# Fitting a nanobody to the UPF0102 protein EHLA_0847

A surface that mixes tyrosines and methionine with lysines and acidic loops poses an awkward problem: a binder must cover the nonpolar parts without stranding a charge or a hydroxyl away from water. The site considered here, on the UPF0102 protein EHLA_0847 from Eubacteriales, is such a surface.

Target sequence: MRRNYGMAAEEAAALFLEEKGIRILERNFRSYHGEIDIIALEKETILIVEVKMRRSKECGTPAEAVNLKKQKRICYTLNYYRMKKQLMDTTAVRFDVIEVDKDLQCHWIKNAFEFQE

Starting nanobody: EVQLVESGGGLVQPGGSLRLSCAASGFTYSFILMGWFRQAPGQEREFVALINNPGNFRDYEDSAKGRFTISRDNAKNTVYLQMNSLKPEDTGVYFCAAPEDLVSLKKGPKYWGQGTQVTVSS

A model of the two together, with the target as the first chain:
């Protein structure tokens, strides 16, 4: 079956965030080393959101769901975004995960991992 | 300490070309990212181009694509912006910028040059 399931999951996550009053700034923001699925703004905080499709209940902690290599690629891409958008030193950034199941229901995991250098 | 010094600006007619340089000093290694930004009178400073350390990834704002080329010479700690097919809307002060080096990637541009004026006028 050819599925745009990843697109549907990302769209569900974006709608979920918007329903909570969170503004979507970017989707699929790319750098040389990686991509950020959703960049959003909650008040003064930039949210860096990874969207994961939930196929199994074996998903552990958010950090285990986004391995270290992926975390580093996300952080590299965030630094690229910071340069491009000229973010201030005081701009708060948080890394979140939204897990989307087969029914497109979203489970928001805030502070899923720390900045990886 | 860390200094970025831009040069190469000037007055040019529409369709003309300029090559900007940004010489960096006061540090012991090349920055991971370096970029060019510009500020027109009465407007906020905006992104123009970025380049990574190896120089194998380059990004441009939409209107610069196909006209501007960012490059770097790490041996000289210098970043260049070749600007071709210049338009009046390219007028502004051009700044180069770099993030804090090493492990402080949680912040945007840290170091800025003083800027070099580019004026495209008939």
């Amino acid at each position: 079956m050819r599925r745009n399931y990843g697109m549907a999951a990302e769209e569900a996550a974006a709608l979920f965030l918007e329903e909570k009053g969170i503004r979507i700034l970017e989707r699929n923001f790319r750098s040389y080393h990686g991509e950020i699925d959703i960049i959003a703004l909650e008040k003064e905080t930039i949210l860096i959101v990874e969207v994961k499709m939930r196929r199994s209940k074996e998903c552990g902690t958010p950090a285990e769901a986004v391995n270290l290599k992926k975390q580093k690629r996300i952080c590299y891409t965030l630094n690229y975004y910071r340069m491009k958008k000229q973010l201030m030193d005081t701009t708060a950034v948080r890394f979140d995960v939204i897990e989307v199941d087969k029914d497109l229901q979203c489970h928001w995991i805030k502070n899923a991992f720390e900045f990886q250098e | 300490e860390v200094q970025l010094v831009e040069s190469g600006g000037g007055l040019v007619q529409p369709g003309g070309s300029l090559r900007l340089s940004c010489a960096a000093s006061g540090f012991t290694y090349s920055f991971i990212l370096m970029g060019w930004f510009r500020q027109a009178p009465g407007q906020e400073r905006e992104f123009v181009a970025l380049i990574n350390n190896p120089g194998n990834f380059r990004d441009y704002e939409d209107s610069a694509k196909g006209r501007f080329t960012i490059s770097r010479d790490n041996a000289k700690n210098t970043v260049y912006l070749q600007m071709n097919s210049l338009k009046p809307e390219d007028t502004g002060v051009y700044f180069c910028a770099a993030p804090e080096d090493l492990v402080s990637l949680k912040k945007g541009p840290k170091y800025w040059g003083q800027g070099t004026q580019v004026t495209v006028s008939s």

No experiment stands behind these structures or binding outcomes; all were computed. Numbering runs sequentially along each chain and follows no antibody scheme. Each trial modified the best design so far, beginning with a nanobody that could not be placed reliably on the target.

## Trial 1: P99L and K107R

Once P99L and K107R were introduced into CDR3, the nanobody became a tighter predicted binder, and both were kept. It now had a defined pose, with L99 against target M83 and R107 in a backbone hydrogen bond with target D89. Leucine suits methionine's nonpolar side chain, and losing proline may have freed the loop, but neither substitution was tested alone.

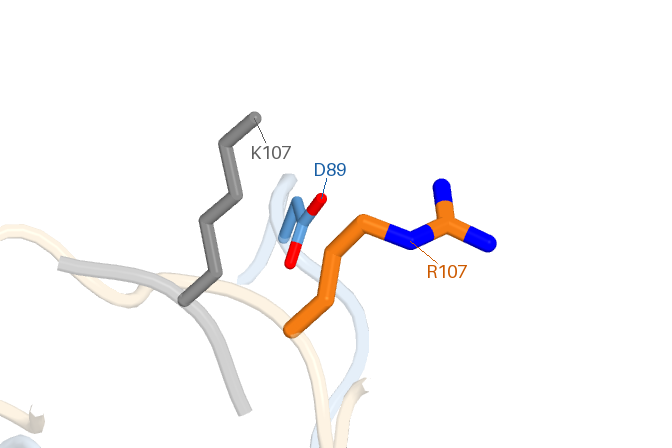
K107R near target D89, with the old binder laid onto the new pose (old side chain gray, new one orange, target residues blue). In every panel, a dashed line is a polar contact in that particular model; the text follows the consensus of the predictions, so the two can differ.

## Trial 2: F57Y and L99Q

F57Y with L99Q was a large loss for predicted binding. F57 in CDR2 had rested on target S31, Y32 and Y80, and L99 on target M83; the variant could not be placed reliably. A polar amide beside methionine was a plausible cause, although the added hydroxyl may have contributed.

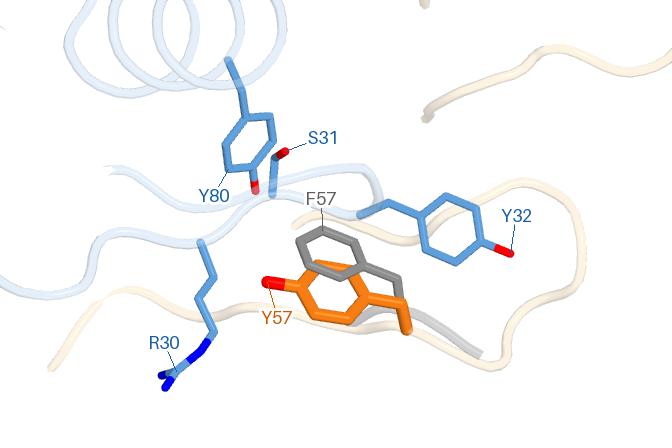
F57Y overlaid on the earlier pose, beside target R30, S31, Y32 and Y80.

## Trial 3: L50F and D59V

L50F and D59V against the best design so far gave a large predicted advantage to the existing design. In CDR2, L50 had covered target Y80 and M83, while D59 had hydrogen-bonded to Y80 and formed a salt bridge with target K84. The variant had no dependable pose. Valine can make neither polar interaction, and phenylalanine may have been too bulky.

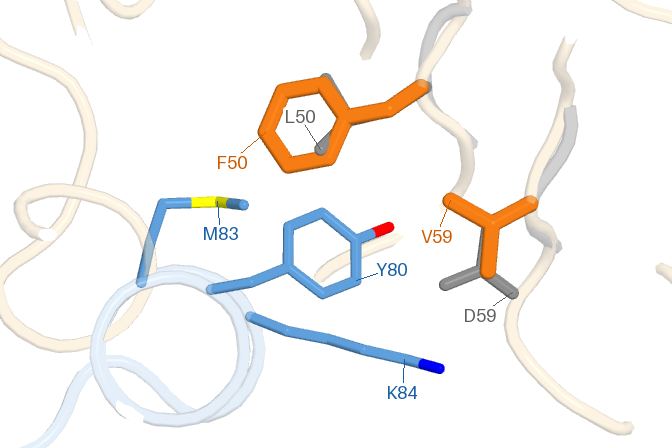
L50F and D59V overlaid on the earlier pose, beside target Y80, M83 and K84.

## Trial 4: L50W

With L50W alone, the nanobody became a weaker predicted binder. Leucine's fit against target Y80 and M83 gave way to an uncertain placement. Tryptophan is also hydrophobic, so the trouble was probably its size or shape.

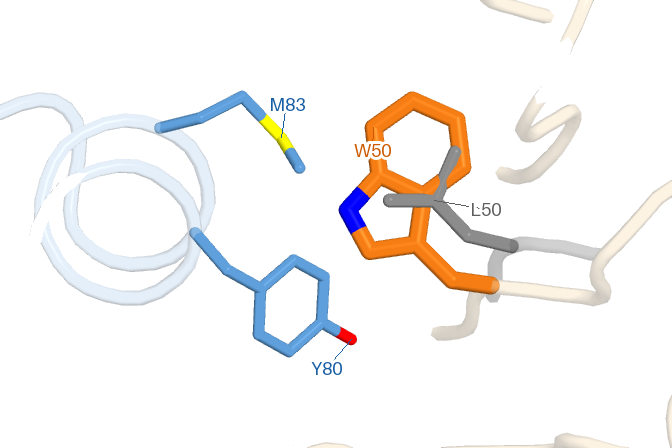
L50W beside target Y80 and M83.

## Trial 5: L102I

L102I was a loss for predicted binding. This CDR3 leucine had lain against target Y76, N79 and Y80, with a backbone hydrogen bond to N79, and its isomer yielded no trustworthy pose. Branching closer to the backbone may have disturbed the packing or the loop's shape.

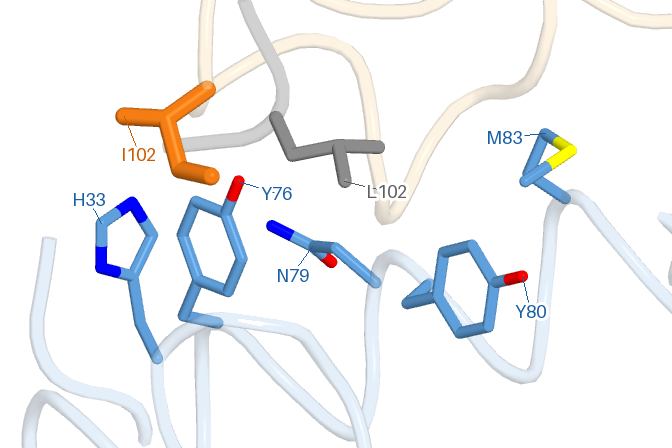
L102I overlaid on the earlier pose, among target H33, Y76, N79, Y80 and M83.

## Trial 6: K106N and P109R

K106N and P109R against the best design so far gave the predicted advantage to the variant, and both were carried forward. In CDR3, K106 had grazed target L87 and D89, whereas N106 settled on target F115. P109 had leaned on target M83, whereas R109 only brushed D89.

The pose also shifted. Binder L33, L50 and L99 gained contacts with target M83, K84 and N79, respectively, while binder F57 left target S31 and binder L102 left target Y76. The benefit may have come from this reseating as much as from either side chain.

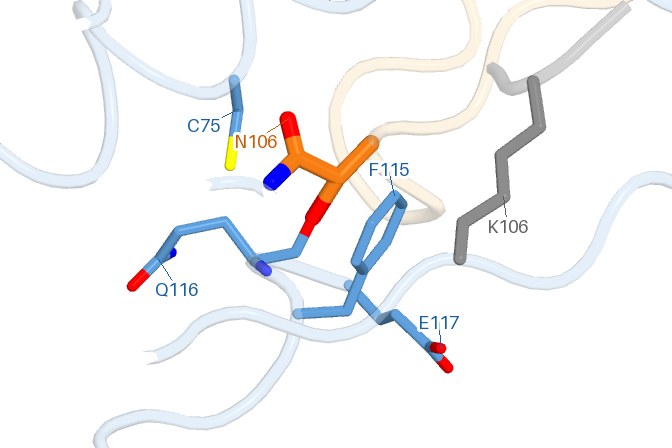
K106N near target C75, F115, Q116 and E117, with the old binder laid onto the new pose.

## Trial 7: D59M and K110N

Once D59M and K110N went in, the nanobody became a far weaker predicted binder. D59 had engaged target Y80 and K84. K110 in CDR3 had lain along target M83, hydrogen-bonded to the backbone of target L87, and held target D89 by a salt bridge and a backbone hydrogen bond. Removing both charged partners could explain why no convincing pose remained.

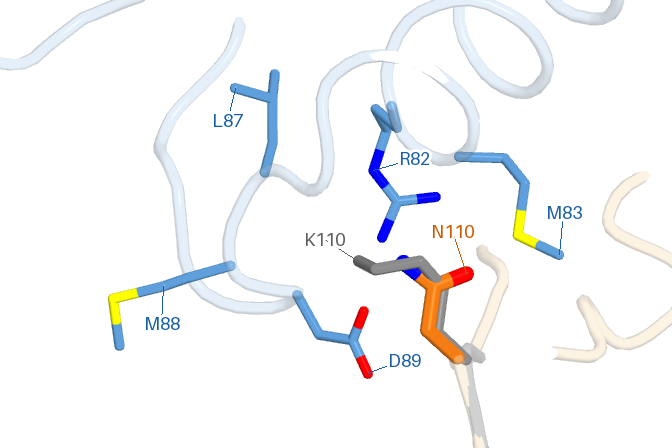
K110N overlaid on the earlier pose, near target R82, M83, L87, M88 and D89.

## Trial 8: L33K and F57G

L33K with F57G was a large loss for computed binding. L33 in CDR1 had covered target Y80 and M83, and F57 had covered target Y32 and Y80. The variant's placement was uncertain, perhaps because lysine brought charge to a nonpolar patch while glycine removed a ring and loosened CDR2.

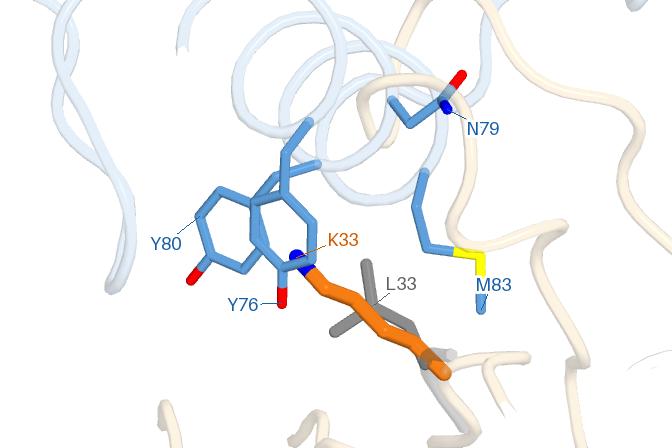
L33K overlaid on the earlier pose, facing target Y76, N79, Y80 and M83.

## Trial 9: S104N and N106G

S104N and N106G against the best design so far ended in a predicted tie and were not kept. In CDR3, position 104 traded a glancing contact with target E117 for one with F115. N106 had rested on target F115, whereas glycine only skimmed N79, R82 and F115, suggesting that the asparagine's packing mattered little.

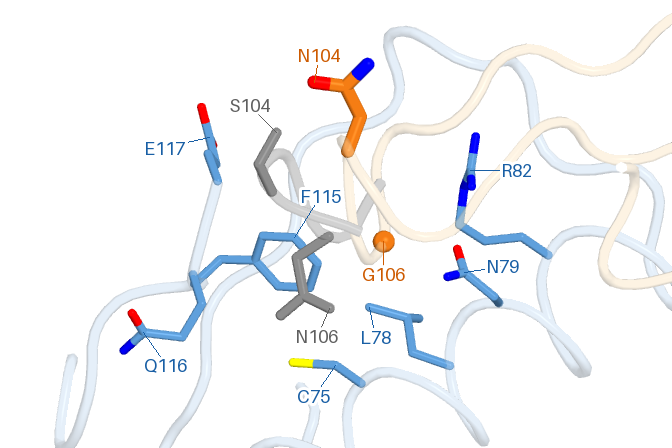
S104N and N106G near target C75, L78, N79, R82, F115, Q116 and E117.

## Trial 10: N56F and V103E

With N56F and V103E, the nanobody became a much weaker predicted binder. N56 in CDR2 had touched and hydrogen-bonded to target Y32, and V103 in CDR3 had grazed target E117; afterwards no reliable pose emerged. Repulsion between the glutamates was one possible cause, and crowding by phenylalanine another.

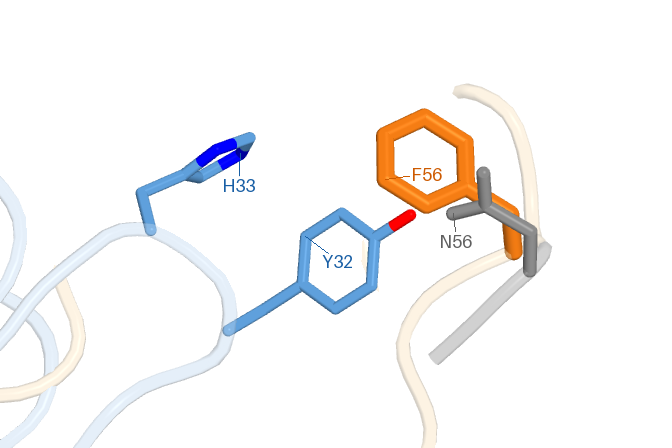
N56F overlaid on the earlier pose, beside target Y32 and H33.

## Trial 11: L33I and R109D

L33I with R109D was a loss for predicted binding. I33 kept leucine's contacts with target Y80 and M83, but D109 put a negative charge near target D89, which arginine had lightly touched. Repulsion seemed the likelier explanation, and extra packing by binder L102 and K110 did not make up the difference.

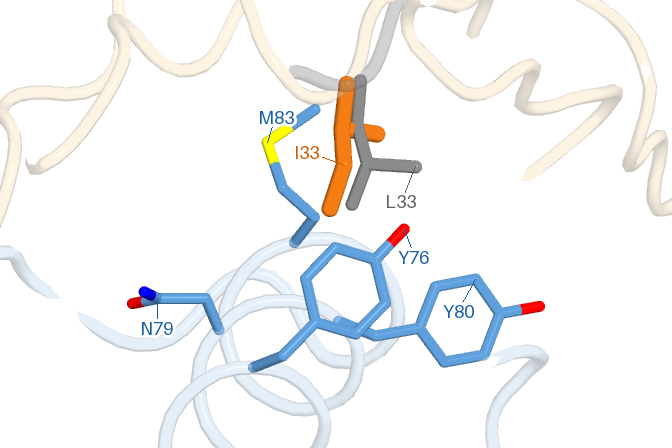
L33I facing target Y76, N79, Y80 and M83.

## Trial 12: R109K

R109K against the best design so far was a predicted tie, so arginine stayed. Lysine kept the positive charge and the faint contact with target D89. Binder N106 slipped off target F115 without evident cost, again suggesting that this contact was dispensable.

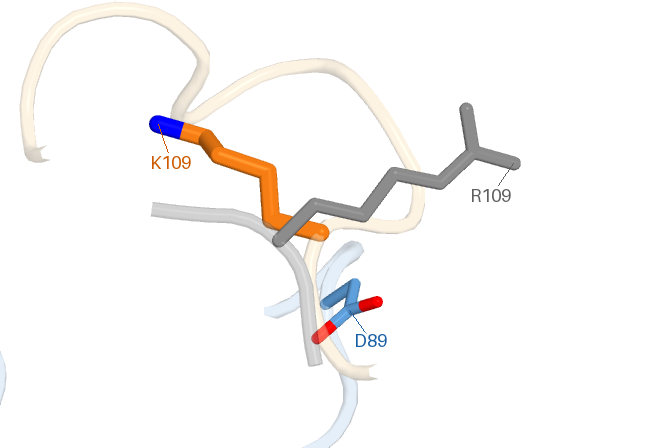
R109K beside target D89.

## Trial 13: N56Q

Once N56Q was introduced, the nanobody was predicted to bind neither more tightly nor more weakly, and asparagine was retained. The longer amide lost the hydrogen bond and packing with target Y32 and found no lasting replacement, so those interactions probably contributed little.

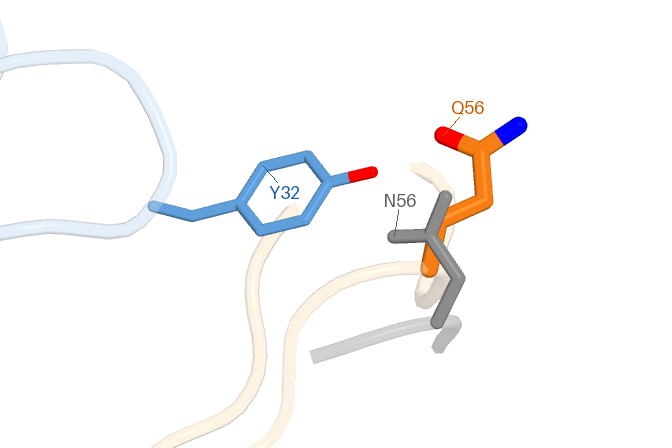
N56Q near target Y32.

## Trial 14: K110I

K110I was a gain for predicted binding and was kept. Isoleucine gave up lysine's salt bridge to target D89 and hydrogen bond to target L87, preserved the backbone hydrogen bond to D89, and nestled against target R82 as well as M83.

Meanwhile, binder R109 took over the salt bridge, binder R107 hydrogen-bonded to the backbone of target T91, and binder N106 left target F115. The loop apparently did better with a nonpolar residue for packing and its neighbour supplying the charge.

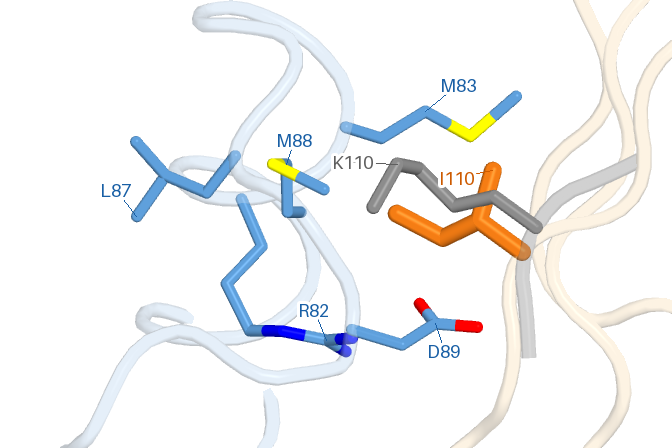
K110I among target R82, M83, L87, M88 and D89.

## Trial 15: F57S and L105T

F57S and L105T against the best design so far came out level in predicted binding and were not adopted. S57 still touched target Y32 and replaced ring packing on target Y80 with a hydrogen bond. Position 105 in CDR3 had no stable contact before or after.

Binder I32 and L33 gained target N79, and binder N52 hydrogen-bonded to target Y76. However, binder N56 lost its hydrogen bond to target Y32, and binder D59 let go of Y80. These changes may have cancelled.

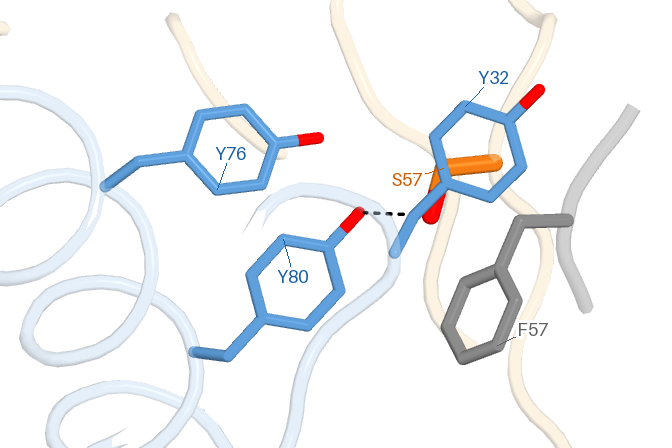
F57S beside target Y32, Y76 and Y80.

## Trial 16: N52D and L105T

With N52D and L105T, predicted binding became neither tighter nor weaker, and the pair was dropped. N52 in CDR2 had grazed target Y32 and Y76, while D52 grazed only Y76. T105 began to skim target F115, Q116 and E117. Binder N106 gained target Q116, but binder N56 lost its hydrogen bond to Y32.

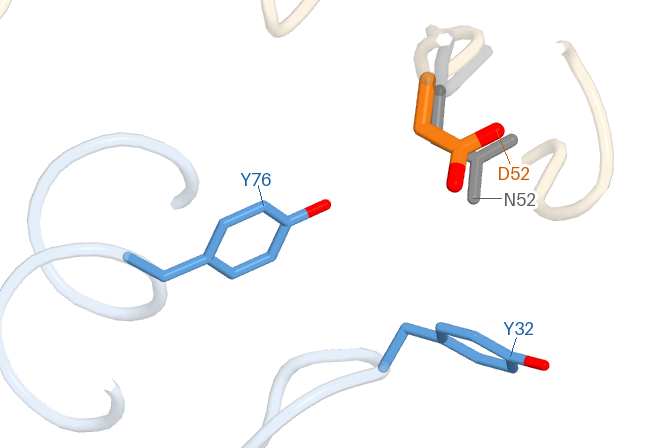
N52D near target Y32 and Y76.

## Trial 17: N52D and G55D

N52D with G55D was a gain for predicted binding, and both CDR2 substitutions were kept. Where asparagine had made only glancing contacts, D52 hydrogen-bonded to target H33 and Y76, both suitable donors for a carboxylate. Binder D101 no longer sat near the like-charged target E117, and binder N56 lost its hydrogen bond to target Y32.

Position 55 made no persistent contact as either residue. Since N52D had only tied when paired with L105T, D55 may have helped position the loop, though the contacts did not show how.

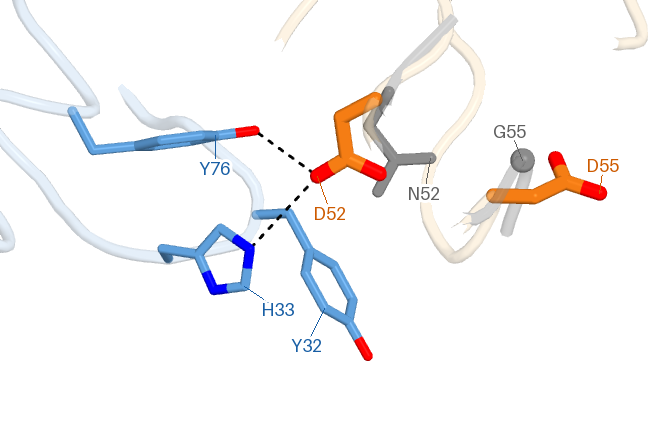
N52D and G55D near target Y32, H33 and Y76.

## The resulting design and the target's preferences

The best design overall came from trial 17 and carried N52D, G55D, P99L, K106N, K107R, P109R and K110I. It was predicted to bind far better than the start, with moderate confidence in the modelled interface.

Final nanobody: EVQLVESGGGLVQPGGSLRLSCAASGFTYSFILMGWFRQAPGQEREFVALIDNPDNFRDYEDSAKGRFTISRDNAKNTVYLQMNSLKPEDTGVYFCAALEDLVSLNRGRIYWGQGTQVTVSS

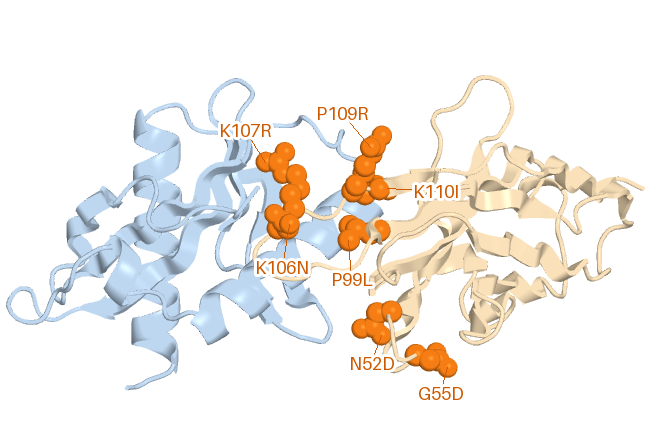
The whole final complex, with the target pale blue, the binder pale orange and side chains that differ from the start as orange spheres.

The predictions favored aliphatic cover for target M83, supplied by binder L33, L50, L99 and I110, with the first two also covering target Y80. Framework F37, R45 and W112 gathered around target Q86, and F47 met target K84, although none of these was varied.

Around that core, they favored complementary polar groups: binder D52 for target H33 and Y76, accompanied by D55; binder D59 for target Y80 and K84; and a positive residue at 109 for target D89. Binder R107 reached target F115 and the backbone of D89 and T91, despite lying near the positive target R82. Binder positions 56, 57 and 104 to 106 tolerated some changes.

The predictions argued most directly against tryptophan at binder position 50 and isoleucine at 102. On the less certain evidence of paired substitutions, they also favored keeping D59, avoiding polar or charged residues at 33 and 99, and keeping acids away from 103 and 109, which lay near the target's own carboxylates.